Mutating a minibinder against ribosomal protein bL9

The starting design is a helical minibinder of 94 residues, modelled against large ribosomal subunit protein bL9 from an unclassified member of the Planctomycetota.

Target sequence, possibly a single domain of the protein: MQVLLKQDVRDLGKRGEVVEVAPGYGRNYLVPRGVAVAVNPANVRQLAQERRRLEAAEAKRRASLTEVAQALAKTSVTIQARANEEGHLFGSVGPAEISTALKEEEFDIGPTMVVLEKPIKELGVFEVVIRLDPEVTSALKVWVVGE

Starting binder: SRKREEFEELLEILGETIKELMKKAKNERERKLVRKLYSIYKAFKFLVERYGDKLDPSEALKHVRKALREAYERGGIKGTVEEAEDIIAKILTQ

Modelled complex:
């Protein structure tokens, strides 16, 4: 059977997509839980309107995230850390420290949004990717300075 | 050496700029921006003292006074802080 997804479903599809599912899965799980709506001739007009509403909501959400990404690209954060005589940190700077610095700058960015393959272990300037959404990212300039 | 003298001149220009920006700052937001730049300046000075022979100040030094003056004319304290940070970042990421 075909269903319109009202929310993202892992391994099935994104909100607003029409997908083919097993009839039992659709009728007994997705539809009763409000996760999807069955597609049939009796509701085609209503589903077209619902699809447009879902698409508009997603576009608005993405535009809002794009504005945040643009602001982040113009921002830098500064993190103080102890370093030895060669500028190597005794500890490191990871996603948690960067998230904390961003929150102090009034950006509500959690550690899971900070893309950092290896912790920063030296003084300097680093470009760190912030992933707000699978399709919306920004580059953040991170200064690691001495105490 | 010539490179050492160029770094000393660059650091002096940046230090003077920071001092003047702090005098001009009118609110806590602007003072916070200048303090952030000062922290970056201290880290830059530290790295120059350890690794300056691996860095090249010459291109930055040629343009720094004009760039900072023009940045101030376009964007005041915030613009100047951003330009100074960009100058430092370019040297450190060579």
């Amino acid at each position: 059977m075909q269903v319109l997804l009202k929310q993202d479903v892992r391994d099935l599809g994104k909100r607003g997509e029409v997908v083919e599912v097993a009839p039992g899965y659709g009728r007994n799980y997705l539809v009763p839980r409000g996760v999807a709506v069955a597609v049939n001739p009796a509701n085609v007009r209503q589903l077209a309107q619902e699809r447009r509403r879902l698409e508009a909501a997603e576009a608005k959400r993405r535009a809002s995230l794009t504005e945040v990404a643009q602001a982040l690209a113009k921002t830098s954060v500064t993190i103080q850390a102890r370093a030895n005589e060669e500028g190597h940190l005794f500890g490191s700077v990871g996603p948690a420290e960067i998230s904390t610095a961003l929150k102090e700058e009034e950006f509500d960015i959690g550690p899971t949004m900070v893309v950092l393959e290896k912790p920063i272990k030296e003084l300097g300037v680093f470009e760190v990717v912030i992933r707000l959404d699978p399709e919306v990212t920004s580059a953040l300039k991170v200064w690691v300075v001495g105490e | 050496s010539r490179k050492r003298e160029e770094f000393e001149e660059l650091l002096e220009i940046l230090g003077e700029t920071i001092k003047e920006l702090m005098k001009k700052a009118k609110n806590e937001r602007e003072r916070k921006l200048v303090r952030k730049l000062y922290s970056i300046y201290k880290a830059f000075k530290f790295l120059v003292e350890r690794y300056g022979d691996k860095l090249d100040p010459s291109e930055a030094l040629k343009h720094v006074r004009k760039a900072l003056r023009e940045a101030y004319e376009r964007g005041g304290i915030k613009g100047t802080v951003e330009e100074a940070e960009d100058i430092i970042a370019k040297i450190l990421t060579q």

The structures and binding changes described here are computed predictions, not experimental observations.

The binder lays helices 2 and 4 against the target's strands and adjoining loops. Binder I40, I88 and A89 gather around target W143, A89 and L92 touch target V125, and S39 and A43 rest on target V145. Binder K36 and E85 hydrogen-bond to target S76, with K36 also touching T78. Further along helix 2, F46 lies against target loop residues E85, E86, G87 and L123, while binder R50 and Y51 hydrogen-bond to the backbone of target E85 and E86, respectively. Both chains have an E85, so keep them apart. Every mutation is in the binder, and each step starts from the best design so far.

Step 1. Predicted binding strength for the I40→L, E85→D variant seems far lower than for the starting design. The model cannot place it reliably, so there are no new contacts to read. Leucine moves the branch point of the side chain touching target W143, and aspartate shortens the one reaching target S76. Either could disturb the fit, and neither is kept.

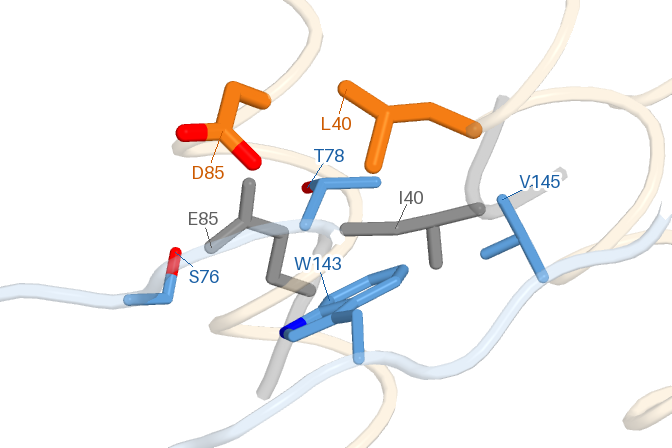
I40→L and E85→D near target S76, T78, W143 and V145, with old side chains gray, new ones orange and target residues blue. Throughout, dashed lines are the polar contacts of just the one model drawn; the text goes by what most predictions agree on, which may be fewer bonds.

Step 2. Checked in silico, A89→L with L92→R looks like a large downgrade, and no trustworthy complex emerges. Both original residues touch target V125, and A89 also meets W143. Leucine may crowd the space that alanine fills, or arginine may bring charge onto a nonpolar surface. The starting design stays.

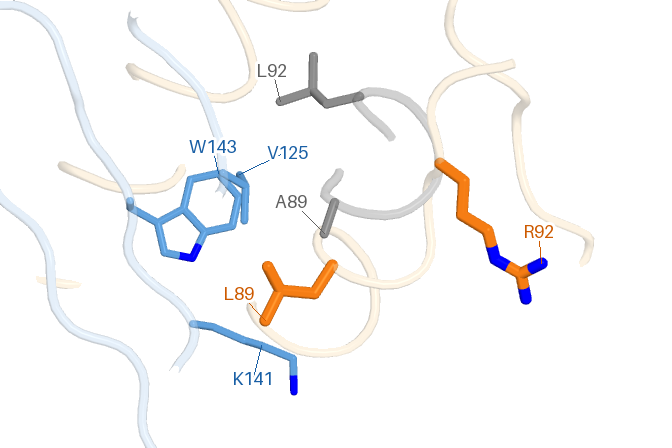
A89→L and L92→R with target V125, K141 and W143.

Step 3. Against the target, the F46→H, E85→D form is predicted to perform far worse than the best design so far. Its placement is uncertain, and it is dropped. Histidine is smaller and more polar than phenylalanine, so it may cover target G87 and L123 less well. The shortened acid facing target S76 is a second possible cause.

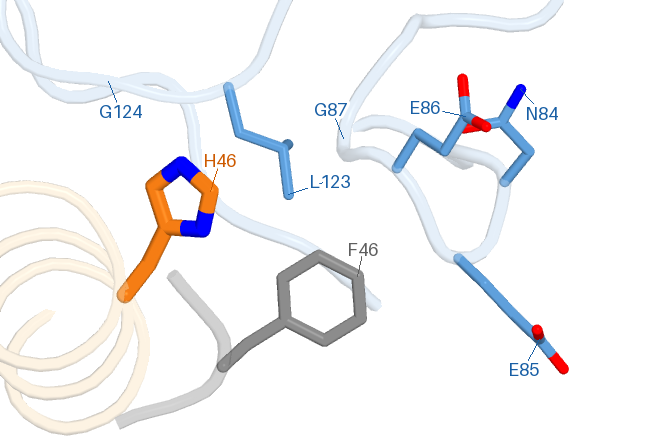
F46→H beside target E85, E86, G87 and L123.

Step 4. Modelled binding for the R2→E, F46→H variant seems far weaker than for the best design so far, again without a reliable binding position. Binder R2, in helix 1, has no lasting contact with the target. Suspicion therefore falls on losing the F46 ring from the target's loops, though the charge reversal could act indirectly. Both mutations are discarded.

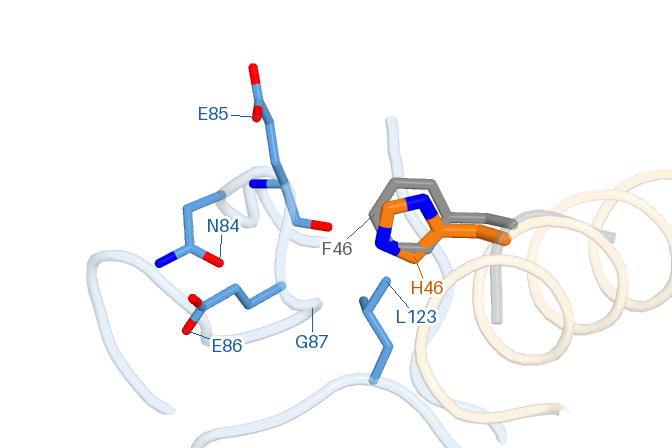
F46→H among target N84, E85, E86, G87 and L123.

Step 5. In silico, Y38→D with F46→H looks like a major setback, and the model cannot settle on a complex. Binder Y38 is in helix 2 but does not consistently touch the target. F46→H has now fared badly alongside three different mutations, which suggests that histidine suits this site poorly, although it is never tested alone. The starting design remains.

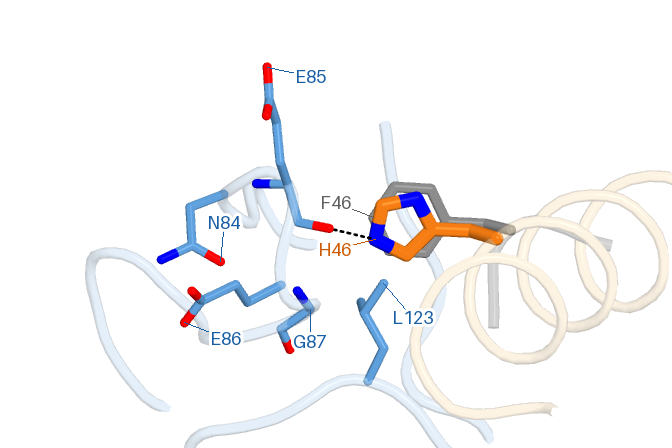
F46→H shown with target N84, E85, E86, G87 and L123.

Step 6. The I40→L, E85→H form is expected to perform far worse against the target than the best design so far. It has no dependable placement and is set aside. Histidine removes the carboxylate that bonds to target S76, while leucine again reshapes the contact with target W143. I40→L is shared with step 1, but both times binder E85 changes too.

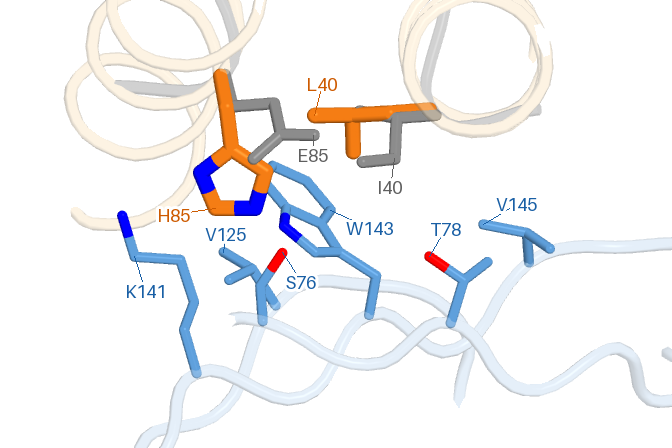
I40→L and E85→H laid onto the earlier design's pose, near target S76, K141, W143 and V145.

Step 7. Computed binding strength for the Y51→F, E85→R variant seems far below that of the best design so far. Phenylalanine lacks tyrosine's hydroxyl, the likely source of the hydrogen bond to the backbone of target E86. Arginine replaces the acid at target S76 with a long, positive side chain. With no credible complex, these effects cannot be separated, and neither mutation is kept.

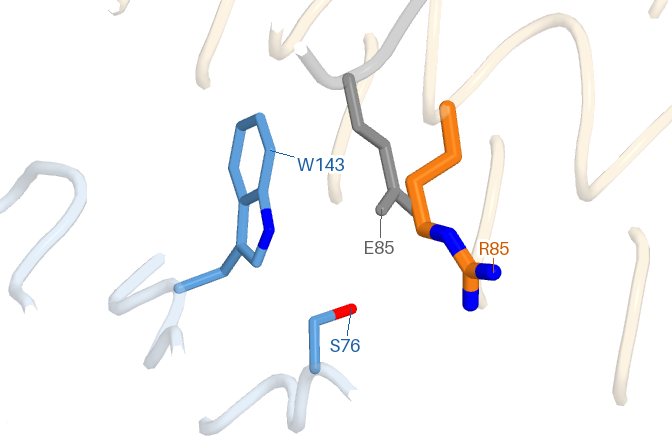
E85→R with target S76 and W143.

Step 8. Checked in silico, S39→G with A43→V looks like an upgrade. Glycine only grazes target V145, which serine rested against, while valine keeps alanine's contact with it. The larger nonpolar side chain may fill this spot better, with glycine making room. Elsewhere, binder E85 now touches and hydrogen-bonds to target W143. Binder A89 loses target V125, and Y51 loses its bond to target E86, so that bond appears dispensable. Both mutations are carried forward.

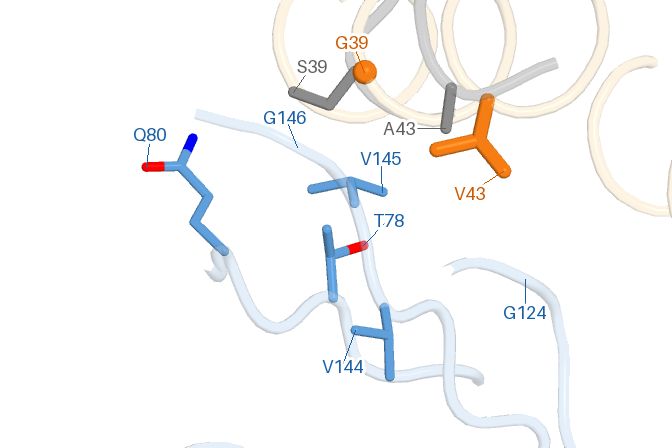
A43→V and S39→G near target T78, V144, V145 and G146.

Step 9. Against the target, the I40→V, R50→M form is predicted to do far worse than the best design so far, now the step 8 design. Valine still touches target W143, but methionine cannot replace arginine's hydrogen bond to the backbone of target E85 and makes no lasting contact. Binder E85 also loses its hold on W143, although K36 picks up contact with target T78. Losing the positive charge beside an acidic loop may matter, as may the smaller residue at 40. The pair is dropped.

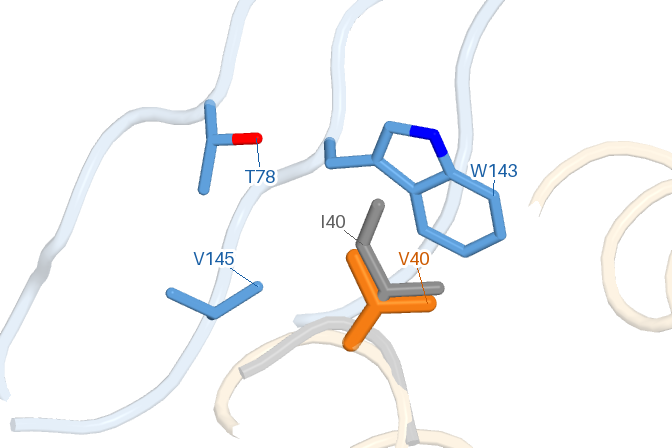
I40→V with target T78, W143 and V145.

Step 10. Predicted binding strength for the L55→Y, E85→D variant seems higher than for the best design so far. Binder position 55 lies in a loop and makes no regular target contact with either residue. D85 keeps the hydrogen bonds to target S76 and W143, still lies against W143, and adds a salt bridge to target K141, while binder K36 gives up a bond to S76. The salt bridge is a plausible source of the gain. E85→D also appears in steps 1 and 3, so those losses may stem from the accompanying mutations or the earlier background. Both mutations are carried forward.

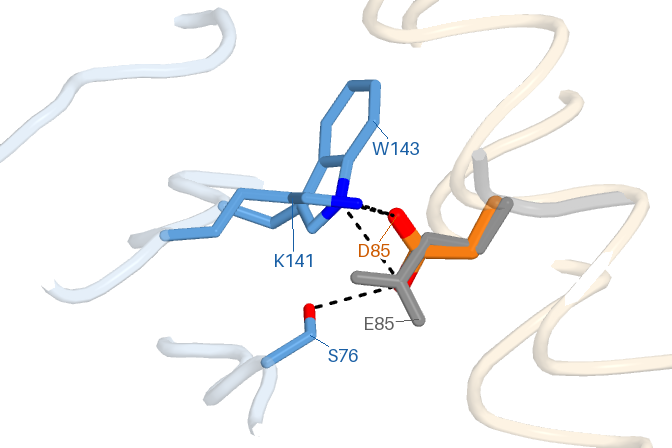
E85→D with target S76, K141 and W143.

Step 11. In silico, F46→Y with I88→E looks like a steep downgrade from the step 10 design, with no convincing placement. Tyrosine adds a hydroxyl to the ring lying against the target's loops. Glutamate puts a charge where isoleucine covers target W143, and burying a charge is usually costly. Either could be responsible, and neither is kept.

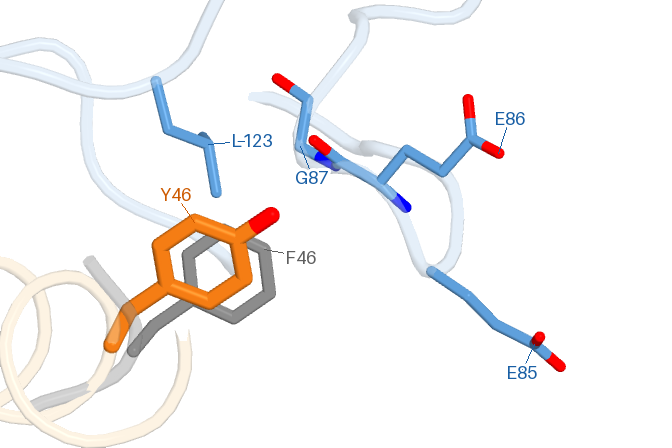
F46→Y laid onto the earlier design's pose, beside target E85, E86, G87 and L123.

Step 12. The L47→V, L92→K form is expected to perform far worse than the best design so far, and the model is unsure where it sits. Binder L47 only brushes target G124, whereas L92 lies against target V125 and W143. As in step 2, a positive charge replaces this leucine, hinting that the site prefers a nonpolar residue. The variant is discarded.

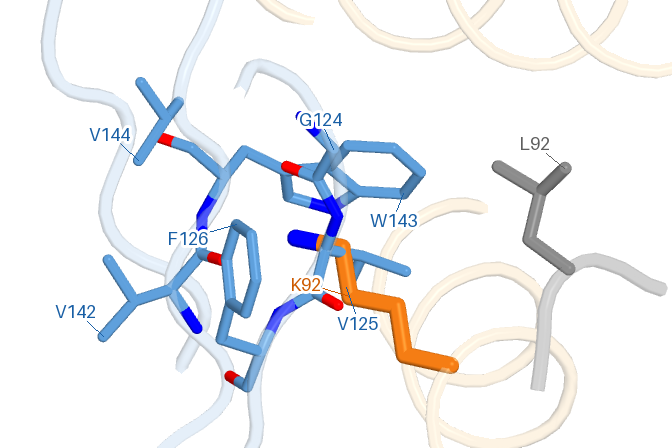
L92→K laid onto the earlier design's pose, near target V125, F126 and W143.

Step 13. Modelled binding strength for the I40→M, F46→L variant seems level with the best design so far. Methionine keeps the contact with target W143, while leucine only skims the loop residues that phenylalanine covers. Binder V43 gains contact with target L123 and W143, and D85 presses against target K141, perhaps compensating. These nonpolar replacements appear tolerable together, but the step 10 design stays.

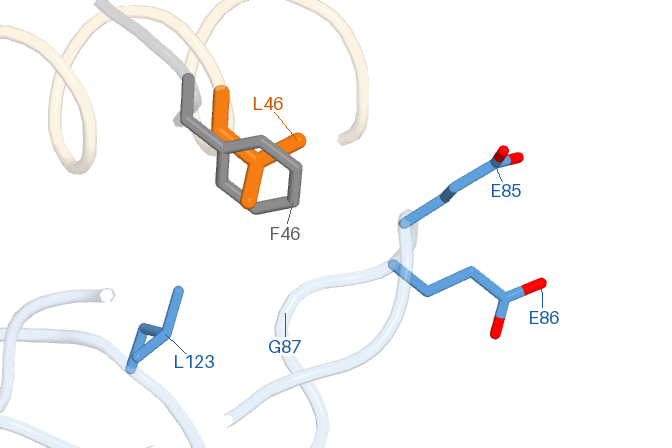
F46→L with target E85, E86, G87 and L123.

Step 14. Checked in silico, D85→Y with D86→G looks like a large downgrade, leaving no reliable complex. Both binder aspartates form salt bridges with target K141, and D85 also bonds to target S76 and W143. Removing both charges plausibly undoes this polar cluster, and glycine may also loosen helix 4. Neither mutation is kept.

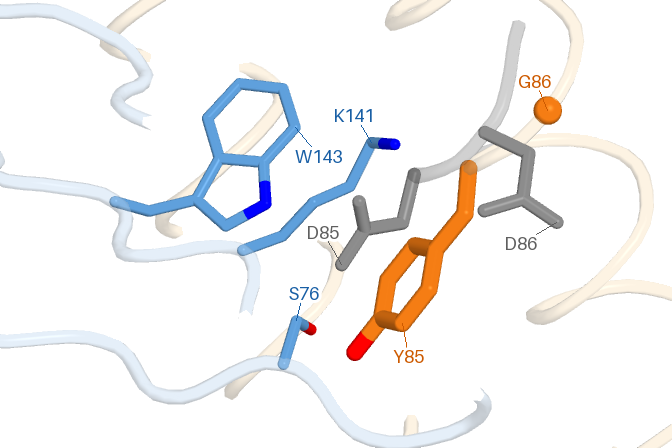
D85→Y and D86→G with target S76, K141 and W143.

Step 15. Against the target, the I40→F, L92→D form is predicted to perform far worse than the best design so far. It cannot be placed with any certainty and is dropped. Phenylalanine may be too bulky beside target W143, and aspartate swaps leucine's nonpolar contact with target V125 and W143 for a charge.

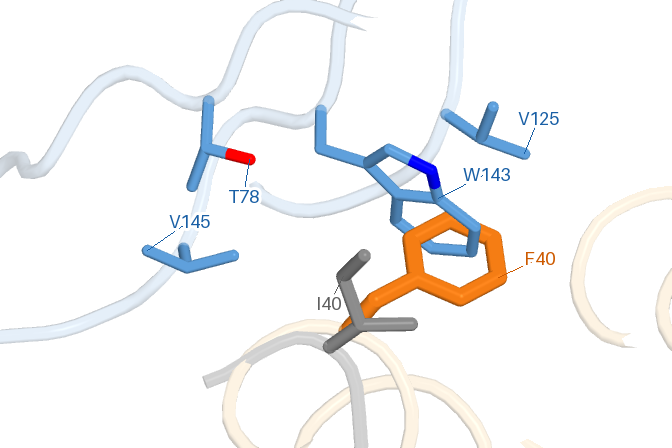
I40→F laid onto the earlier design's pose, near target T78, V125, W143 and V145.

The overall best is the step 10 design, carrying S39→G, A43→V, L55→Y and E85→D. It is predicted to bind far better than the starting design, with a confidently modelled interface.

Final binder: SRKREEFEELLEILGETIKELMKKAKNERERKLVRKLYGIYKVFKFLVERYGDKYDPSEALKHVRKALREAYERGGIKGTVEEADDIIAKILTQ

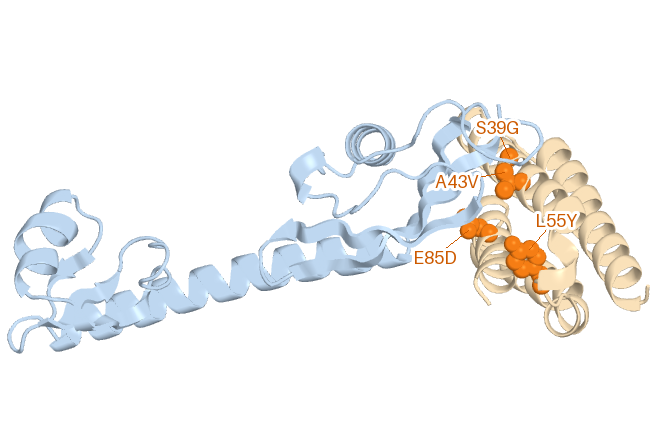
The whole final complex, with the target pale blue, the binder pale orange and side chains that differ from the start as orange spheres.

The predictions favor a nonpolar surface around target W143, V125 and V145, supplied by binder I40, V43, I88, A89 and L92, with glycine at 39 accompanying V43. At binder 46 they favor a nonpolar residue against the target's loops: phenylalanine, or leucine when paired with M40. Around this core they favor complementary charges. Binder D85 and D86 pair with target K141, and D85 also bonds to S76 and W143. In the final complex, binder K36 pairs with target E105 and R50 lies against target E86.

The predictions argue against histidine at binder 46, charges at 88 or 92, and giving up the acid at 85. They also give reason for caution about bulk at 89, leucine, valine or phenylalanine at 40, and losing R50. Since every mutation is tested in a pair, these remain inferences about individual positions.